Nanobody mutations at a bacterial metal-dependent phosphohydrolase interface

The target, a bacterial metal-dependent phosphohydrolase or one domain of it: MCLYLCALLLSTLALSSSSGIQKAHDTLSTLLKNRNTDMQHYIDQAAAFAREQKTVSSGHDWWHTYRVWQMAKKIHEHEGGNILVIELAALLHGIDNHKFHNGDLLVGAKTAQAFLESIHVPKDIIESVYDIVATCSFKGAADTSEMKTLEGNIVQDADRLDAMGAMGIARTFAYAGYKNHAMYDPEKPYKQHASFEEYSKNDGSAINHFYEKLLVLKDRLNTKTARAIAEKRHAYMEEFLEQFYGEWEATR

The starting binder, a 124-residue nanobody (VHH): QVQLVESGGGLVQAGDSLTLSCAASGRGFSERGMGWFRQHPGKEREFVASISGGRGYTYYADSVKGRFTISRDDVKNMVYLQMNSLKPEDTAVYYCAAARFPELFVPPELYNYWGQGTQVTVSS

Folding the sequences together gives this model.
Amino acid sequence: MCLYLCALLLSTLALSSSSGIQKAHDTLSTLLKNRNTDMQHYIDQAAAFAREQKTVSSGHDWWHTYRVWQMAKKIHEHEGGNILVIELAALLHGIDNHKFHNGDLLVGAKTAQAFLESIHVPKDIIESVYDIVATCSFKGAADTSEMKTLEGNIVQDADRLDAMGAMGIARTFAYAGYKNHAMYDPEKPYKQHASFEEYSKNDGSAINHFYEKLLVLKDRLNTKTARAIAEKRHAYMEEFLEQFYGEWEATR
Amino acid sequence: QVQLVESGGGLVQAGDSLTLSCAASGRGFSERGMGWFRQHPGKEREFVASISGGRGYTYYADSVKGRFTISRDDVKNMVYLQMNSLKPEDTAVYYCAAARFPELFVPPELYNYWGQGTQVTVSS
């Protein structure tokens, strides 16, 4: 408020001369530069924090967080939204360890909030990031939760996109290997899971995971930008499955 | 593009048998999972039976297991549903459905093609 009023007063006083116009421009440029430096400082600290919080789980390593963060920025370029909220939420979405903390779905969001408070992020930004991280930490293949903001939609879309395409294929089989699940069992049909508890106990094959979650993600994207990317990633997964089944049956 | 046409429905008595047929047009029939669904009056469509592409594994709803048999003829591009020991509860419109992939059972939204249905009525 006061700084804004001072900038306006300086601008009105400076408009009477060419030297004053240049001084007003220089003052506004400095204020904008300092704000961008503060935002970048928050983002750099959040990236370092997220990297330190990583677990050994292949599903939530730093590089998943990095890809979601980069994708969220790409979607933002076309969709808009508050970039600081988007980058912080993307960087902090993956610290949810509810599986390791007796199912407390808010552990990740509370941790993100405490961290952002510790580096003095504005309260309204913290509240926005908290809500996004809390919503992102929910639920298996039956997840129908809706984000309430454009920023949340962008982060959720970026996260869902990392489960699609070549990344989705690779992550699915890496996880199956970690859990000692089969690649494929053609005699064991897909099961529609009624709850997250049922989904988390599932010991189905890597191929079953495509039908449980991956092949329906395309219909759950929020933004037009993410839907366009998802169409291509979905088509790639279908091409993979066609080839996989052909090799399984020795027709390719 | 796949088109599915069901036939063989009709009115029968409890305890009777009936065979439904589904003719499929288009490419890749042998590589598609196929299914039968039914819709009772005023209710949502429900799964009945499915058969995988390739090796032809079968899967049945509990309500029809042991009474119904799904089969396929990949030369004629036909899917069949043999319905034995019919009950009044089996009265419904029966739909044939095809998936893109050979999986034995997939979410209903991944069955890409559907027939128009054939009525089966079982009187007591």

The site combined a target loop running from Y184 to Q192, helical residues I207, N208, Y211, L215 and V216, and a helical stretch from E238 to E249 followed by T251 and R252. The nanobody met it mainly through CDR3, with help from CDR2. Numbering is sequential along each chain, not an antibody scheme. Every structure and binding outcome here came from prediction, not measurement. Each mutant was made from, and compared with, the best design so far, which I call the reference.

The first mutation was P107→V in CDR3, where the proline had rested against target Y190 and Y211. With valine, interaction with the target was predicted to be favoured, and this mutant became the reference. V107 kept only the Y190 contact, but the pose shifted: binder L104 now met target E187 and P189 and made a backbone-to-backbone hydrogen bond with Y190, while binder E103, V106 and E109 gave up contacts. Removing proline's constraint may have let CDR3 settle along the target loop.

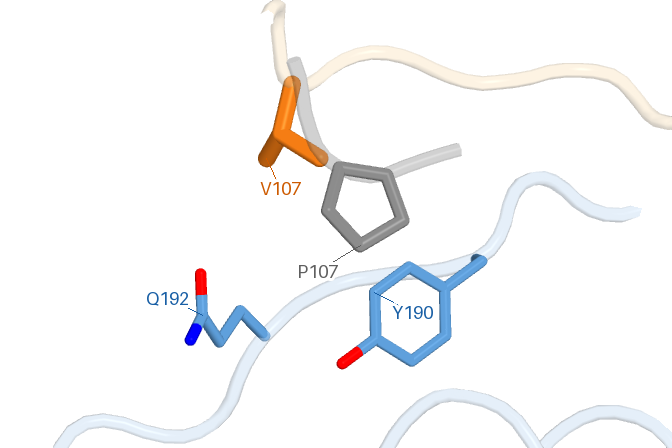
P107→V near target Y190 and Q192, with the old binder laid onto the new pose, the old side chain gray, the new one orange and target residues blue. These views use one predicted model apiece and draw its polar contacts as dashes; the text follows the consensus of the predictions, so the two can differ.

F105→M replaced a CDR3 ring that lay against target Y190 and Y211. The computed effect on binding was neutral, and the reference stayed. Methionine retained only Y211, and binder E103 moved its hydrogen bond from target Y245 to Y184. An aromatic ring seemed dispensable at 105.

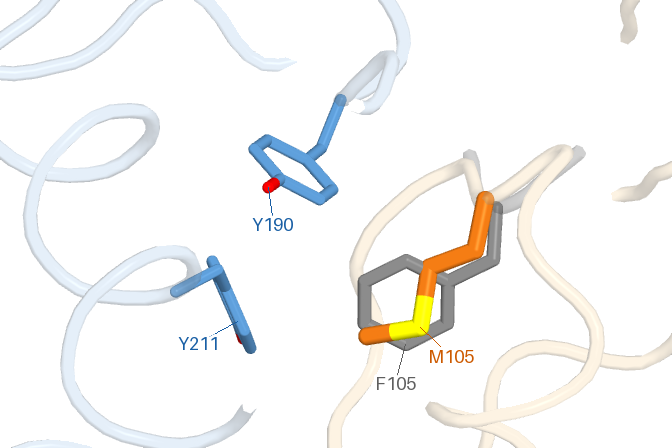
F105→M beside target Y190 and Y211.

P102→S and F105→H came together, the proline having touched target Y245 and the phenylalanine Y190 and Y211. Introducing the pair left predicted affinity about unchanged. Serine only grazed Y245, histidine kept Y211, and target Y190 also lost its hydrogen bond to binder L104 and its contact with L110. The contacts did not explain why these losses cost so little.

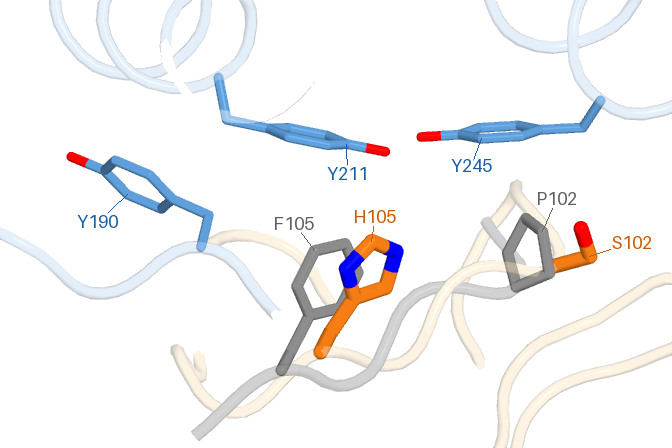
F105→H and P102→S with target Y190, Y211 and Y245.

The next mutant combined E31→M, F101→L and F105→P. Binder E31, in CDR1, had no consistent partner, F101 sat among target Y211, E238, L241 and Y245, and F105 lay on Y190 and Y211. Predicted affinity was severely compromised. No reliable pose emerged, so there were no new contacts to read. Leucine may have filled the F101 site poorly, or proline may have distorted CDR3, but neither was tested alone.

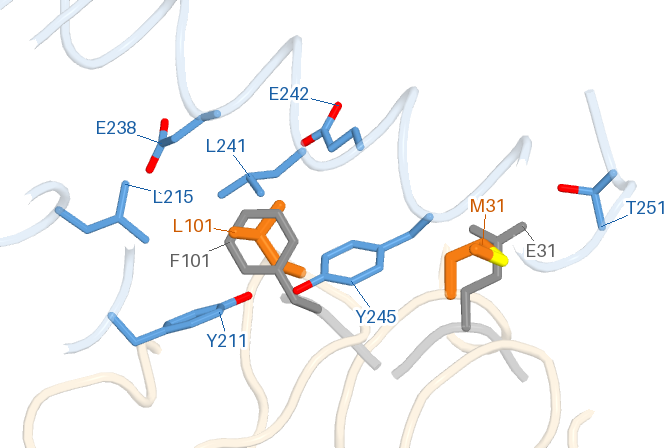
F101→L and E31→M, with target residues including Y211, L241, Y245 and T251.

Y57→H, L104→D and F105→L altered the face meeting the target loop. Binder Y57, in CDR2, had touched target P186 and E187, L104 had lain along E187, P189 and the Y190 backbone, and F105 had met Y190 and Y211. Modelled engagement of the target waned sharply. The binder could not be placed with confidence. I would suspect the aspartate, a negative charge next to target E187, though the other mutations could have contributed.

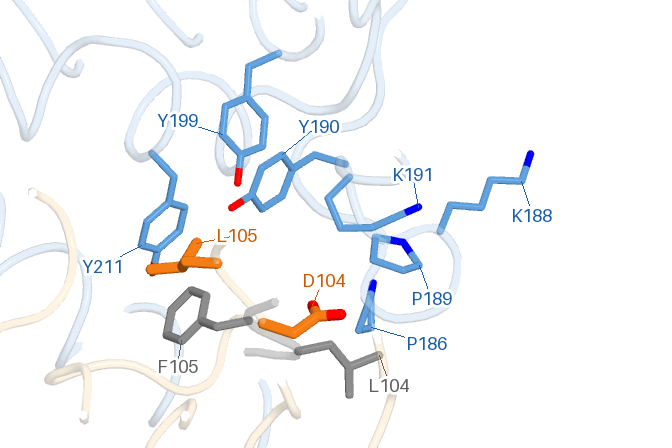
L104→D and F105→L, with target residues including P186, P189, Y190 and Y211.

Another triple was E31→Y, Y59→M and E103→L. Binder E31 lacked a steady contact, Y59 in CDR2 leaned on target P189 and K191, and E103 sat among Y184, Y211 and Y245, hydrogen bonding to the last. In this mutant, interaction was predicted to be strongly disfavoured. Without a trustworthy pose, the cause stayed open. One possibility is that the tyrosine hydroxyls around position 103 needed a polar partner, which leucine could not supply.

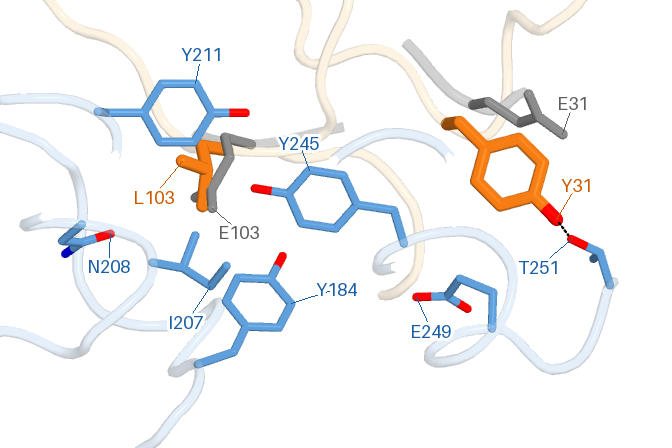
E103→L and E31→Y, with target residues including Y184, Y211, Y245 and T251.

E103→R changed that same glutamate among the target tyrosines, and came with L110→F, at a CDR3 leucine touching target Y190 and Y211. The computed effect was highly favourable for binding, and both mutations entered the reference. R103 contacted target Y184, Y190, Y211 and Y245 and hydrogen bonded to N208 and the K188 backbone, while F110 kept the leucine's partners. Binder E31 gained a salt bridge with target R252, and L104 reached target K188. Arginine can lie against aromatic rings while donating hydrogen bonds, which plausibly suited this pocket, but its share could not be separated from that of F110.

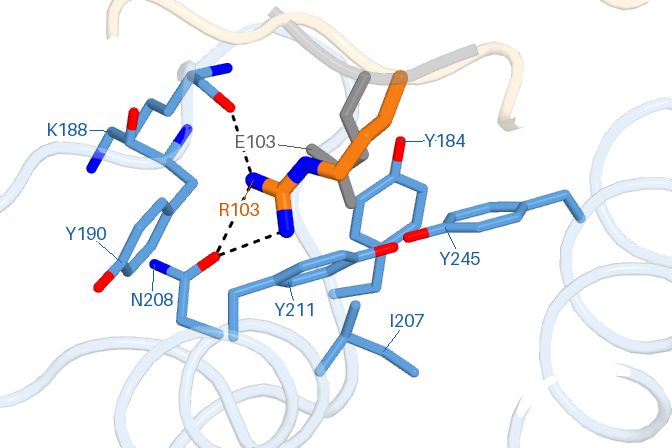
E103→R amid target Y184, K188, Y190, I207, N208, Y211 and Y245.

F101→Y added a hydroxyl to the ring lying on target Y211, E238, L241, E242 and Y245. Introducing it left expected affinity essentially where it was, so phenylalanine stayed. Tyrosine occupied much the same site and hydrogen bonded to the E238 backbone. That bond may only have repaid the cost of taking the hydroxyl out of water.

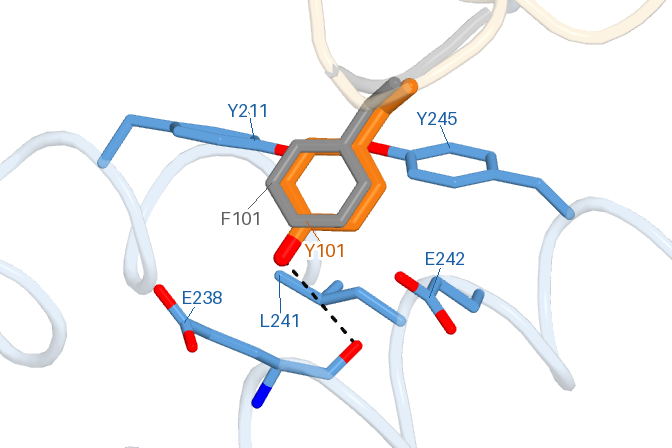
F101→Y against target Y211, E238, L241, E242 and Y245.

G54→I, F105→V and E109→L followed. Binder G54, in CDR2, had only brushed target E249, F105 still lay on Y190 and Y211, and E109 had no persistent contact. Predicted affinity improved, and this triple became the reference. I54 rested on E249, V105 lightly touched P189, Y190 and Y211, and L109 just reached V216. Binder R103 gained target I207 and F110 gained L215, while F101 lost Y211 and both R103 and L104 let go of K188. The benefit may have come from this broader repacking, with no single mutation clearly responsible.

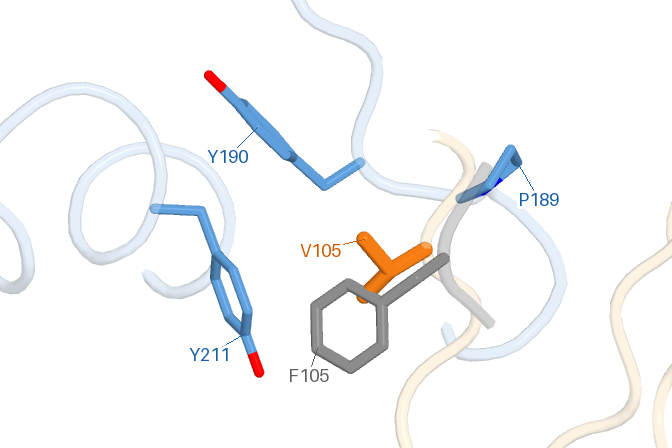
F105→V next to target P189, Y190 and Y211.

F101→Y was then paired with P108→A. Binder F101 now contacted target E238, L241, E242 and Y245, whereas P108 had no regular partner. Modelled engagement weakened. Tyrosine again bonded to the E238 backbone and alanine made no steady contact, so the contacts offered no explanation. The hydroxyl may have fitted this reference less well, or alanine may have loosened CDR3.

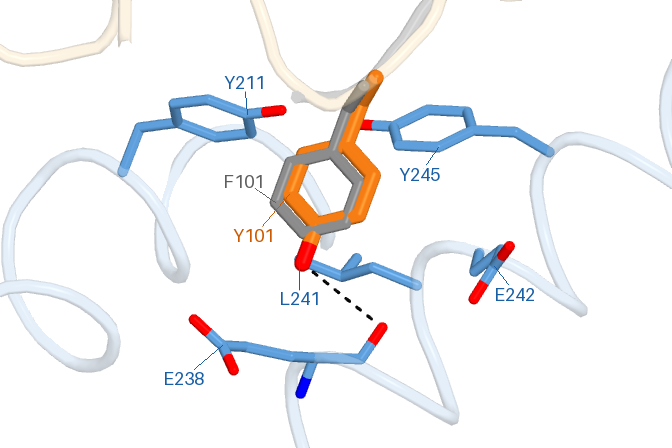
F101→Y with target Y211, E238, L241, E242 and Y245.

I54→G removed the binder side chain resting on target E249. Under this reversion, interaction was predicted to be largely unaffected, and the reference kept isoleucine. Glycine hardly reached E249, and some CDR3 contacts rearranged, with R103 trading target I207 for packing against N208. Isoleucine was therefore probably not the main source of the earlier triple's gain.

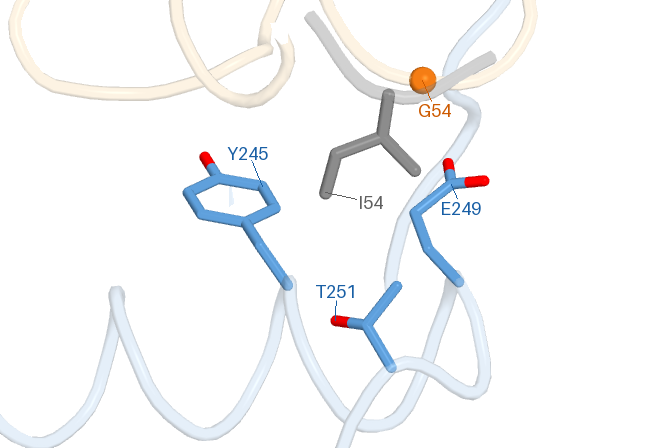
I54→G near target Y245, E249 and T251.

Y57→I replaced the CDR2 ring covering target P186 and E187. The effect on binding was computed to be neutral. Isoleucine held only P186, and binder L104 also lost E187, suggesting that contact with this target glutamate mattered little.

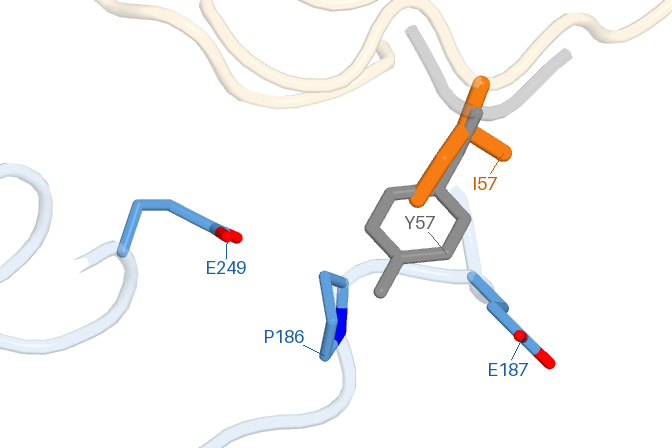
Y57→I near target P186, E187 and E249.

Y57→I, at the same P186 and E187 contact, was also combined with P108→A, at the proline with no steady partner. Introducing both left predicted affinity about the same. This time isoleucine touched both target residues, and alanine again found no lasting contact. Binder I54 gained target T251 and V107 gained K191, while L104 lost E187. Since A108 was tolerated here, it was less likely to explain by itself the decline seen when paired with F101→Y.

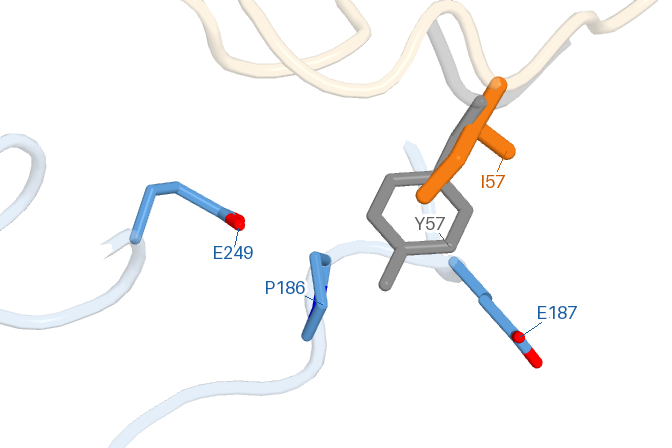
Y57→I in the double mutant, with target P186, E187 and E249.

I54→T and Y59→L both fell in CDR2. I54 had touched target E249, while Y59 lay against P189 and K191 and hydrogen bonded to the lysine. Predicted engagement of the target waned. Threonine kept E249, but leucine held only P189, and binder L104 and V106 lost contacts with the target loop. Because position 54 had tolerated even glycine, losing the tyrosine's hold on K191 seemed the likelier cause.

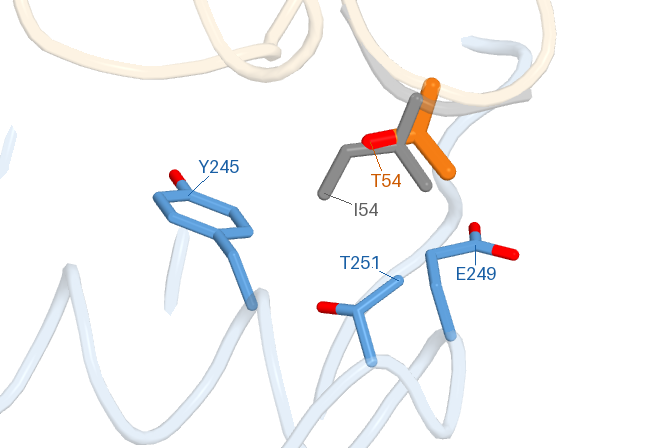
I54→T near target Y245, E249 and T251.

F101→Y was next combined with V107→I. The phenylalanine had rested on target E238, L241, E242 and Y245, and the valine on Y190 and Q192. Interaction under this pair was predicted to be disfavoured. Y101 made its bond to the E238 backbone and I107 added K191. Binder R103 regained the K188 backbone but lost I207, and V106 lost its backbone hydrogen bond with target Y190. The larger isoleucine may have disturbed that pairing, although Y101, shared with an earlier decline, was also a suspect.

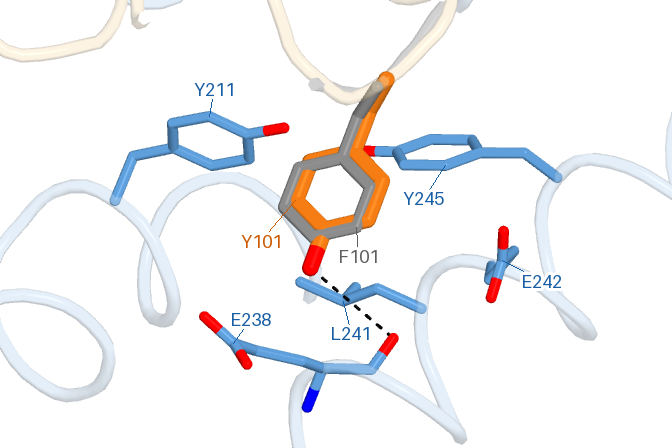
F101→Y beside target Y211, E238, L241, E242 and Y245.

Y59→M, on its own, replaced the tyrosine that touched target P189 and K191 and hydrogen bonded to the latter. The computed effect was unfavourable for binding. Methionine, like leucine before it, kept P189 and lost K191, supporting the inference that a hydrophobic chain could not stand in for the ring and its hydroxyl.

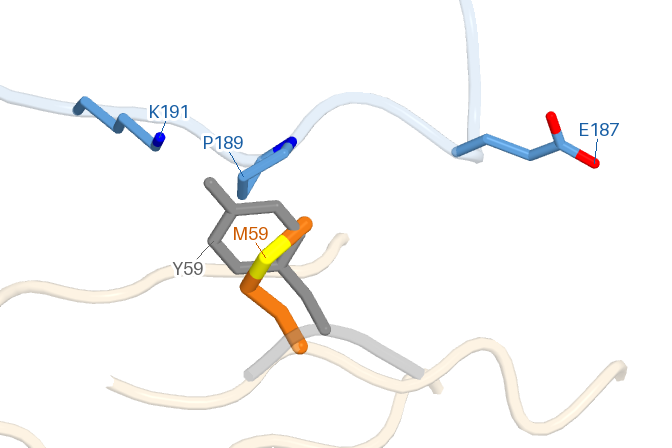
Y59→M with target E187, P189 and K191.

The best design overall carried G54→I, E103→R, F105→V, P107→V, E109→L and L110→F. It was predicted to bind far better than the start, though its modelled interface was only moderately confident.

Its sequence: QVQLVESGGGLVQAGDSLTLSCAASGRGFSERGMGWFRQHPGKEREFVASISGIRGYTYYADSVKGRFTISRDDVKNMVYLQMNSLKPEDTAVYYCAAARFPRLVVVPLFYNYWGQGTQVTVSS

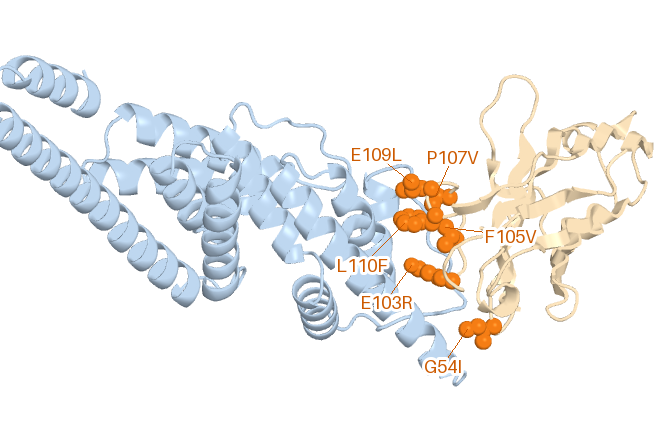
The whole final complex, with the target pale blue, the binder pale orange and side chains that differ from the start as orange spheres.

For this target, the predictions favoured a CDR3 that filled the tyrosine cluster and ran along the neighbouring loop. That meant arginine at binder 103, among target Y184, Y190, Y211 and Y245 and bonded to N208, together with phenylalanine at 110. It also meant valine rather than proline at 107, with binder L104 and V106 pairing with the target Y190 backbone. Tyrosine was preferred at binder 59, holding target P189 and K191, and phenylalanine was never bettered at 101, against target L241 and Y245. Salt bridges from binder R100 to target E238 and E242, and from E31 to R252, completed the interface, though their worth was not isolated.

Binder positions 54, 57 and 105 were more forgiving. The predictions argued against methionine or leucine at 59 and gave no reason to add a hydroxyl at 101. Leucine at 101 or 103, aspartate at 104 and proline at 105 also looked risky, with the caveat that each appeared only in a triple mutant.